# Designing a minibinder against MCEE

The target was MCEE, a protein of the glyoxalase/bleomycin resistance protein/dioxygenase family. Every structure and binding outcome described here came from computation, and none was measured in an experiment.

Target sequence: MGAVDHVGIASESIESAMAFWEILGFVPLQTHVNDEQGVKIKMLESPGSPTRIELLEPLGPDTPVGRFISRRGAGIQQLAIRVENIEESIARLVESGVRMVDQRPANGTEGSRIAFVHPSSTGGVLVELVEHAD

Starting design, a 93-residue minibinder: GSEDGPYVLTDFQLSVEKKGKDLIMTIKLEYREKEGDEIESITKKVNLNDFKNVNQLRKALKKYLDENVDLSEGEELDYFPWTLDMMYPHVTQ

Modelled complex:
């Protein structure tokens, strides 16, 4: 069974984006700046769900988030779907004709395993499959 | 067919394998000159530990590709760098 793990949202300005989420009762966590990735990140927790929102502001145009906004506009940069068995999920997707970026999972953060689905198969959204460590 | 550039990127795959302390990314690109032509491919392996950030990786790949295959713009050339930009930080943390 798949569940939405988190949604990464590219924005020109986190400050201007925050009002909407706060009105809906999302709780902001610490904001941090990752200079190596060139991004300012503010995580938001949903009061009714373990799903997280990650607001992403580029530190400059020549950064992953900056390039995303330049090419596609502000919006959902990444949708992460949590799966129970990533190998089984990949196999079912490939069997159904879904284009995968990788044919086998890679190691992610905190012991997780991840794989990316090609946006042509998802209607233009870069989807990450994530299997969390137990 | 389009007359944009000599080659059109038709597919890409990225995989990452941890081998000891090394983090090896295999980049496979498939391309052709025009619809109906045979699909050709190029494969590059890099150790992600050799780069401080994805911008360094992107520069190295651009240099390699410029020296080996002239790819035109297209939908796959839009998706490939987007995917690389997203995958790199997830696998290198």
């Amino acid at each position: 069974m798949g569940a939405v793990d988190h949604v990464g949202i590219a924005s020109e300005s986190i400050e201007s984006a925050m009002a909407f989420w706060e009105i809906l009762g999302f709780v902001p966590l610490q904001t941090h700046v990752n200079d190596e990735q060139g991004v300012k990140i503010k995580m938001l927790e949903s009061p009714g769900s373990p799903t997280r929102i990650e607001l992403l502001e580029p530190l400059g145009p020549d950064t992953p988030v900056g390039r995303f906004i330049s090419r596609r506009g502000a919006g959902i940069q990444q949708l992460a779907i949590r799966v129970e068995n990533i190998e089984e999920s990949i196999a079912r997707l490939v069997e159904s004709g879904v284009r995968m970026v990788d044919q086998r999972p890679a190691n992610g953060t905190e012991g997780s395993r991840i794989a990316f689905v090609h946006p042509s198969s998802t209607g233009g959204v870069l989807v990450e499959l994530v299997e969390h460590a137990d | 067919g389009s007359e944009d550039g000599p080659y059109v990127l038709t597919d890409f795959q990225l995989s990452v394998e941890k081998k000891g302390k090394d983090l090896i990314m295999t980049i496979k690109l498939e391309y052709r000159e025009k619809e109906g032509d045979e699909i050709e491919s190029i494969t590059k392996k890099v150790n992600l530990n050799d780069f401080k950030n994805v911008n360094q990786l992107r520069k190295a790949l651009k240099k390699y590709l410029d020296e080996n295959v002239d790819l035109s713009e297209g939908e796959e050339l839009d998706y490939f760098p987007w995917t690389l930009d997203m995958m790199y930080p997830h696998v290198t943390q």

The starting design met the target mainly through its second helix. There, binder Y79, W82, T83, M86 and M87 covered a largely nonpolar surface that included target F68, V101, F116, P119 and L126. Polar contacts lay around this patch: binder E76, D78 and D85 formed salt bridges with target R99, R71 and R67, respectively, and binder H90 hydrogen-bonded to target E128.

The binder's first strand also took part, with L14 making a backbone hydrogen bond to target V101. The binder's first helix rested against target D62, P64 and R67. Each mutant was built on the best design so far, called the current lead, and compared with it.

## 1. M86H

The M86H edit was predicted to compromise affinity for the target severely. Binder M86, in the second helix, had rested against target Q78, F116 and L126, and with histidine there the binder could not be placed reliably. A rigid, polar ring probably suited this mostly greasy site less well than flexible methionine. The starting design remained the current lead.

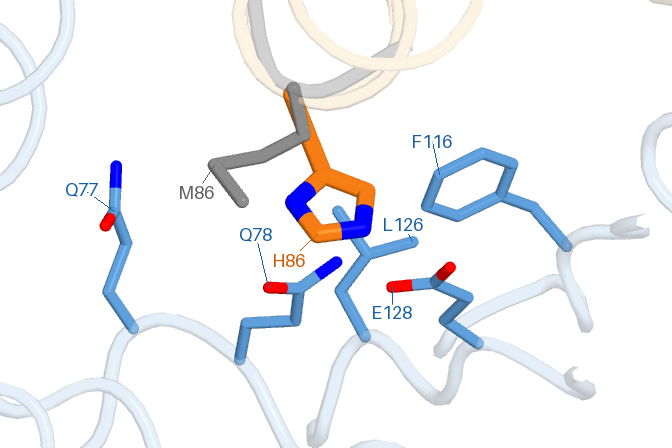
M86H laid onto the earlier design's pose, with the old side chain gray, the new one orange, and target Q77, Q78, F116, L126 and E128 blue. In every panel, a dashed line is a polar contact in that particular model; the discussion ignores those that don't recur across predictions.

## 2. E76K

After E76K, the binder was expected to bind far more loosely. Binder E76, in the second helix, had formed a salt bridge with target R99 and a hydrogen bond with target H118. The mutant had no dependable bound arrangement, plausibly because lysine turned an attraction to the arginine into a repulsion. Glutamate was retained.

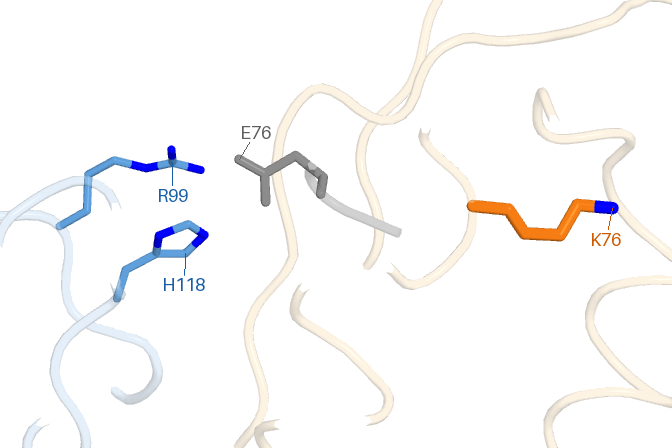
E76K superimposed on the earlier design's pose, beside target R99 and H118.

## 3. T10Q, D11L and V91S

With T10Q, D11L and V91S, the binder was modelled as holding the target much more loosely. In the binder's first strand, D11 had made a salt bridge with target R99, which T10 only grazed. Binder V91, in the second helix, had lightly brushed target A106, N107 and I114.

No trustworthy complex emerged. Losing the aspartate's charge was a reasonable suspect, but its effect could not be separated from those of the other edits. All three were dropped.

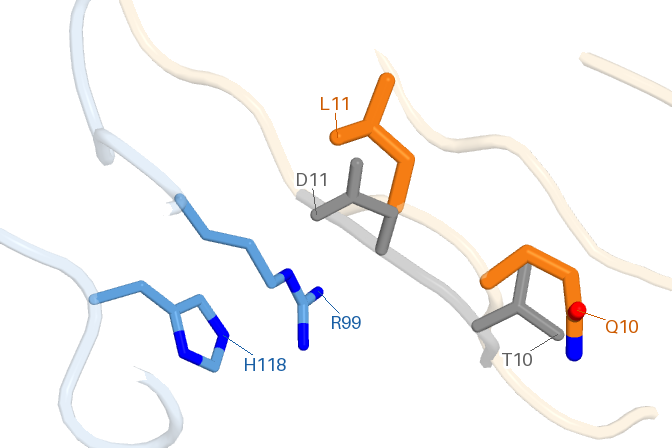
D11L and T10Q laid onto the earlier design's pose, near target R99 and H118.

## 4. N55R

The N55R mutant was predicted to be a far worse binder than the current lead. Binder N55, in the first helix, had hydrogen-bonded to target R67 and to the backbone of target D62. Asparagine can both donate and accept hydrogen bonds, whereas the longer arginine side chain only donates and carries a positive charge. That mismatch beside target R67 may explain why the mutant's placement became uncertain. The edit was discarded.

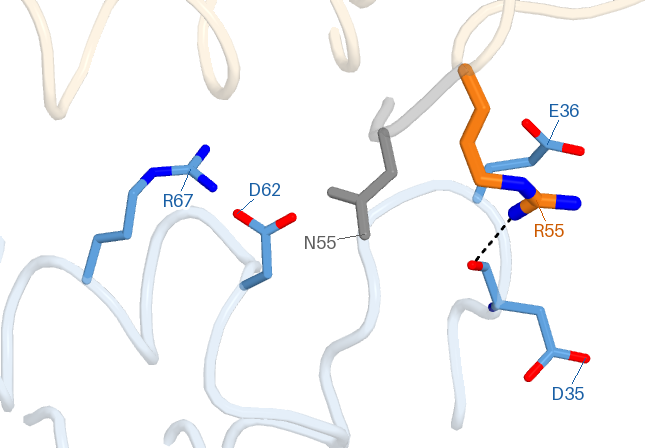
N55R with target D35, E36, D62 and R67.

## 5. T83V

T83V was evaluated for its effect on binding, and the computed call was favorable. Binder T83, in the second helix, had lain against target V101 and L126. Valine has nearly the same shape, with a methyl in place of the hydroxyl, and probably suited these nonpolar neighbours better.

The contacts alone did not explain the gain. The valine kept steady contact only with target V101, while binder F12 lost contact with target V101 and binder W82 with target V125. The T83V mutant became the current lead.

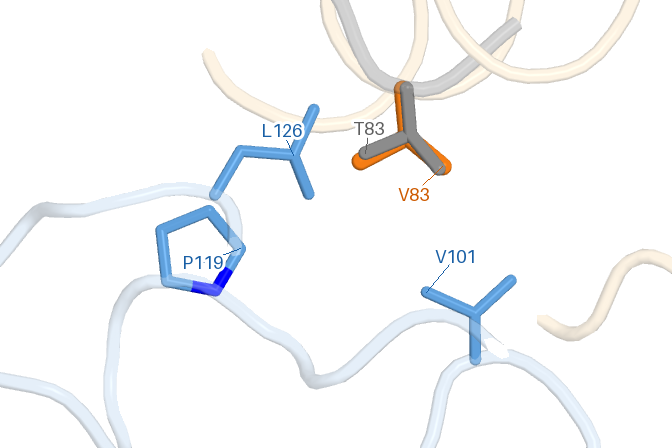
T83V among target V101, P119 and L126.

## 6. R58L

R58L made the design, by prediction, a much looser binder than the current lead. Binder R58, in the first helix, had leaned on target R67 despite their like charges, so removing its charge might have seemed helpful. Leucine still touched that arginine, and binder Y79 gained contact with target R72. These contacts did not account for so large a loss, and arginine stayed.

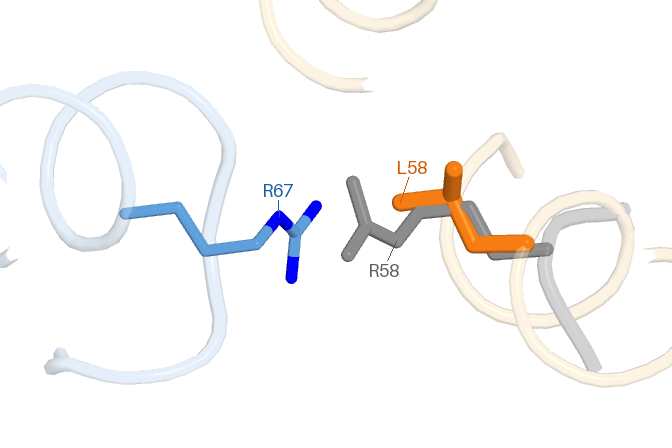
R58L next to target R67.

## 7. H90Y

The H90Y edit lowered the predicted affinity for the target. In the current lead, binder H90 in the second helix hydrogen-bonded to target Q78 and E128 and lay against target I114 and F116. Tyrosine preserved all of this, added a hydrogen bond to target H6 and pressed against target E128.

Richer contacts therefore did not guarantee a better outcome. The larger ring may have carried a cost in fit or in burying polar groups, though the contacts showed no clear cause. The edit was not kept.

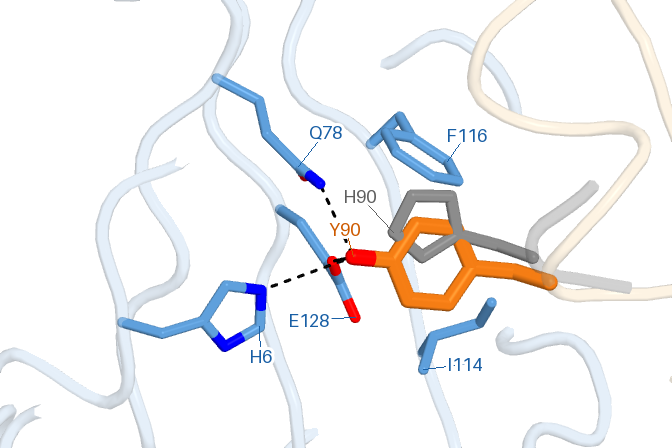
H90Y with target H6, Q78, I114, F116 and E128.

## 8. M86V

After M86V, the binder was expected to bind more tightly. In the current lead, binder M86 touched target Q77, Q78 and L126. Valine kept those neighbours and also met target F116. Elsewhere, binder F12 regained target V101, binder W82 hydrogen-bonded to the backbone of target Q77, and binder E17 formed a salt bridge with target R104.

Taken with M86H, this suggested that the site preferred a compact, nonpolar side chain, perhaps because it let the helix settle more snugly. M86V joined T83V in the current lead.

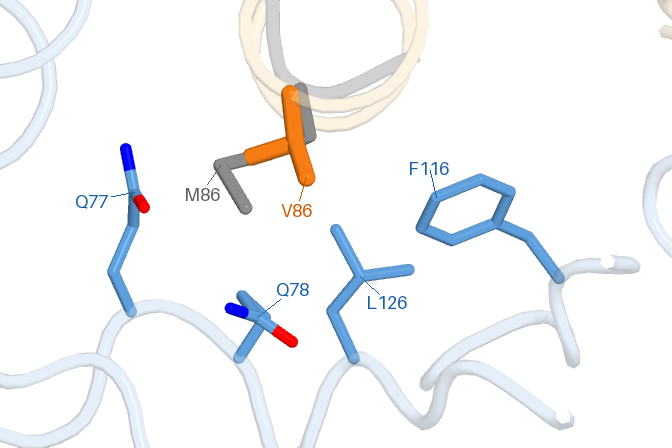
M86V against target Q77, Q78, F116 and L126.

## 9. L14M

With L14M, the binder was modelled as holding the target about as well as the current lead did. At this position in the first strand, leucine and methionine both touched target V101 and made the same backbone hydrogen bond to it. A bond between backbones needs no particular side chain, which probably helped make the swap tolerable. The current lead was unchanged.

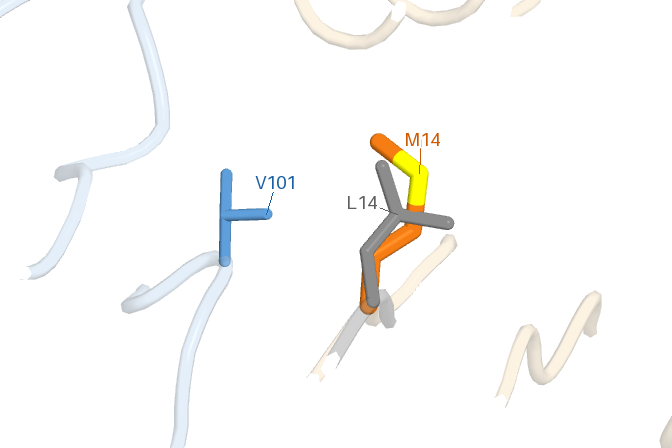
L14M alongside target V101.

## 10. A60Y

The A60Y mutant was predicted to be about as good a binder as the current lead. Position 60 lay in the binder's first helix, where neither alanine nor tyrosine made lasting contact with the target. The added ring apparently had nothing to engage, and the edit was left out.

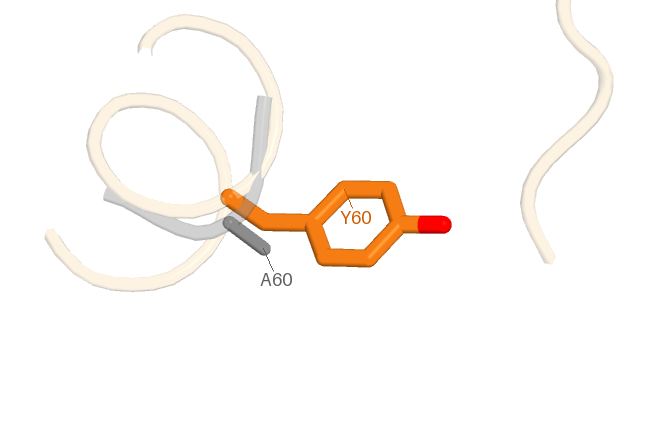
A60Y, with no target residue close enough to be drawn.

## 11. Y88W, V91I and Q93R

Y88W, V91I and Q93R were evaluated together, and the computed call was unfavorable. Binder Y88, in the second helix, had rested on target Q37, which tryptophan only skimmed. Isoleucine at binder position 91 stayed as marginal to target A106, N107 and I114 as valine had been. In the binder's terminal loop, arginine lost the faint contact of Q93 with target T109.

Binder T92 gained hydrogen bonds to the backbone of target N107 and G108, but binder E17 lost its salt bridge with target R104. The losses may have outweighed the gains, although no single edit could be blamed. None was carried forward.

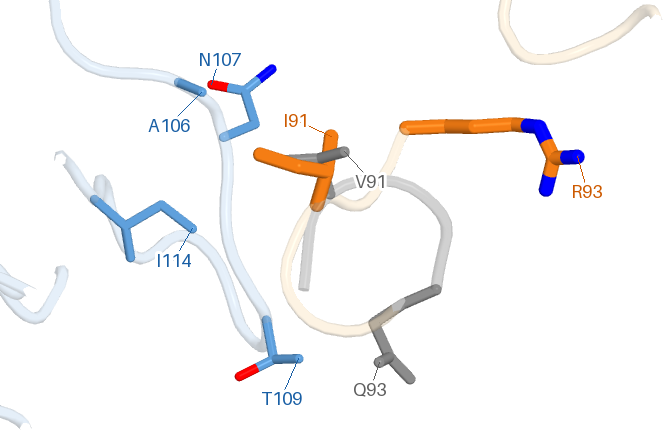
V91I and Q93R near target A106, N107, T109 and I114.

## 12. M87K

M87K was predicted to make the design a far looser binder than the current lead. Binder M87, in the second helix, had lain on the ring of target F116, and the mutant yielded no convincing bound position. Lysine has a similar reach to methionine, but burying its charged tip on this hydrophobic surface was probably costly. Methionine stayed.

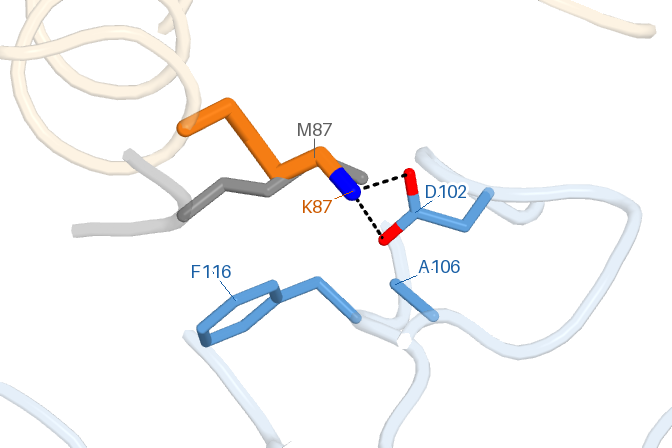
M87K with target D102, A106 and F116.

## 13. V16F, D78Q and H90A

Together, V16F, D78Q and H90A sharply reduced the computed affinity. Binder V16, in the first strand, had only grazed target P105 and A106. In the second helix, binder D78 had made a salt bridge with target R71 and a backbone hydrogen bond to target R72, while binder H90 had touched target I114 and F116 and hydrogen-bonded to target E128.

The mutant could not be positioned with any certainty. Added bulk, lost charge and the missing histidine ring were all possible causes, and the whole set was rejected.

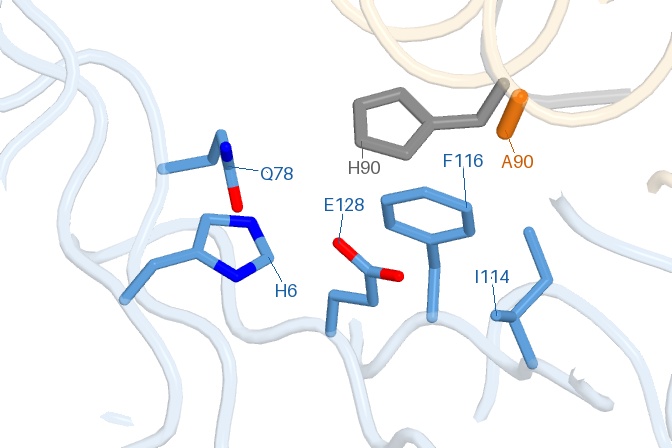
H90A laid onto the earlier design's pose, with target H6, Q78, I114, F116 and E128.

## 14. W82F

After W82F, the binder was expected to bind more loosely. Binder W82, in the second helix, had nestled among target F68, R72, P119 and L126 while hydrogen-bonding to the backbone of target Q77. Phenylalanine touched target F68, Q77 and L126, but it reached less of the site and lacked the indole NH needed for that bond, which probably explained the decline.

Binder V83 gained contact with target P119, while binder D78 lost its backbone hydrogen bond to target R72. Tryptophan was retained.

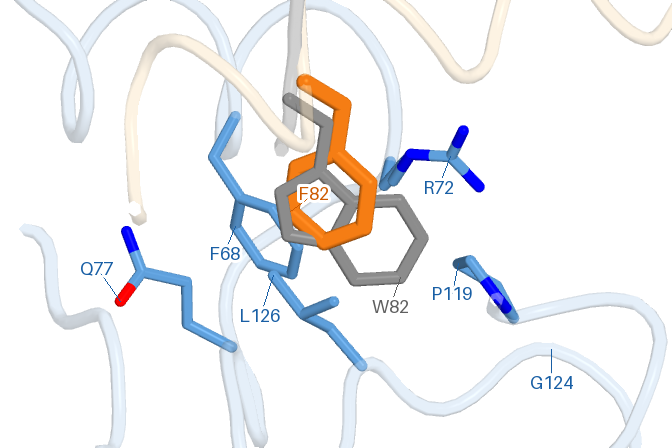
W82F among target F68, R72, Q77, P119, G124 and L126.

## 15. E17R

With E17R, the binder was modelled as holding the target far more loosely. Binder E17, in the first strand, had paired with target R104 in the current lead. The edit left no reliable picture of the complex, plausibly because it set one arginine against another, much as E76K had brought like charges together. Glutamate stayed.

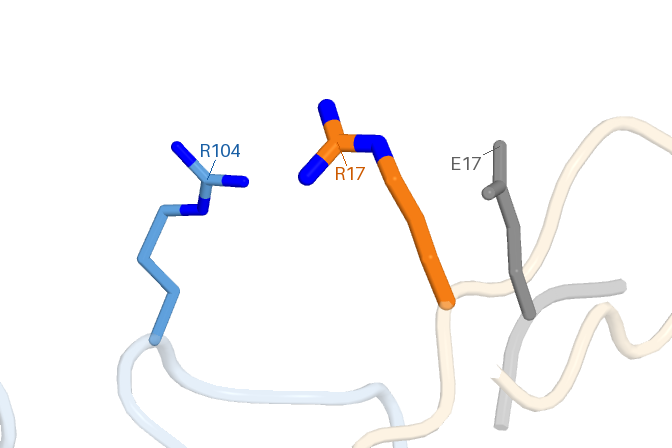
E17R beside target R104.

## 16. L14M, P81W and H90K

The mutant carrying L14M, P81W and H90K was predicted to be a better binder than the current lead. Binder M14 kept the backbone hydrogen bond to target V101 but no longer lay snugly against that residue. Position 81, in the binder's second helix, had no persistent target contact as either proline or tryptophan.

Binder K90 formed a salt bridge with target E128, where histidine had made a hydrogen bond. It also hydrogen-bonded to target H6 and lay against target I114 and E128, giving up target F116. Binder D78 lost its backbone hydrogen bond to target R72.

The new charge pair was an appealing explanation, and L14M alone had been neutral. However, H90K and P81W were never tried separately, so the gain belonged to the combination. All three edits entered the current lead.

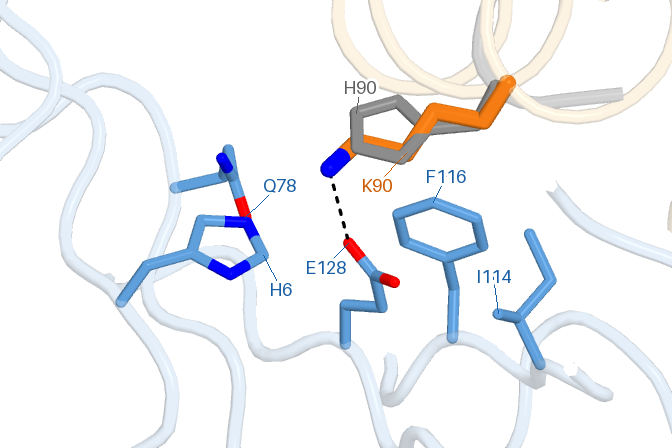
H90K with target H6, Q78, I114, F116 and E128.

## 17. T10V

T10V left predicted binding neither appreciably tighter nor looser than that of the current lead. In the binder's first strand, threonine and valine alike only brushed target R99, so the hydroxyl seemed to contribute little. The edit was not adopted.

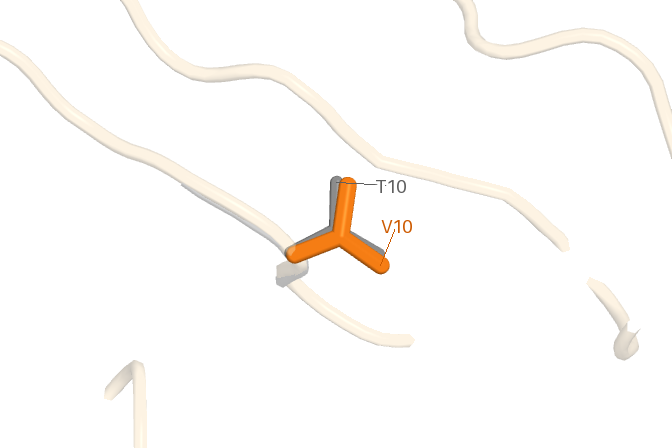
T10V, with no target residue near enough to be drawn.

## The best design and what the target wants

The best design carried L14M, P81W, T83V, M86V and H90K. It was predicted to bind far better than the starting design, and its interface was modelled with confidence.

Final sequence: GSEDGPYVLTDFQMSVEKKGKDLIMTIKLEYREKEGDEIESITKKVNLNDFKNVNQLRKALKKYLDENVDLSEGEELDYFWWVLDVMYPKVTQ

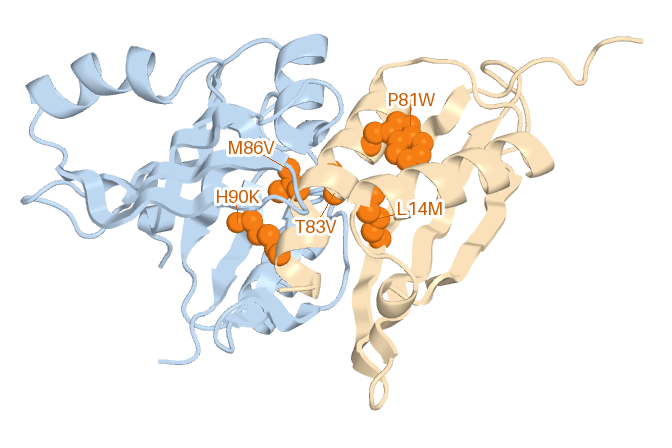
The whole final complex, with the target pale blue, the binder pale orange and the side chains that differ from the start shown as orange spheres.

The predictions favored a hydrophobic face on the binder's second helix, set against target F68, V101, F116 and L126. That meant tryptophan at binder position 82, offering both breadth and a hydrogen bond, compact valines at 83 and 86, and methionine at 87.

Around that face, they favored acidic partners for the target's arginines, most clearly binder E76 for target R99 and binder E17 for target R104, although the latter pair was not among the final design's steady contacts. Binder D11, D78 and D85 fitted the same pattern but were never edited alone. Binder N55 and R58 were best left in place, and lysine at binder position 90, facing target E128, was favored as part of a combination.

The changes to avoid, by these predictions, were reversing the charges at binder positions 17 and 76, putting polar or charged side chains at 86 and 87, shrinking the ring at 82 and placing tyrosine at 90. Single edits at the peripheral binder positions 10 and 60 made little predicted difference.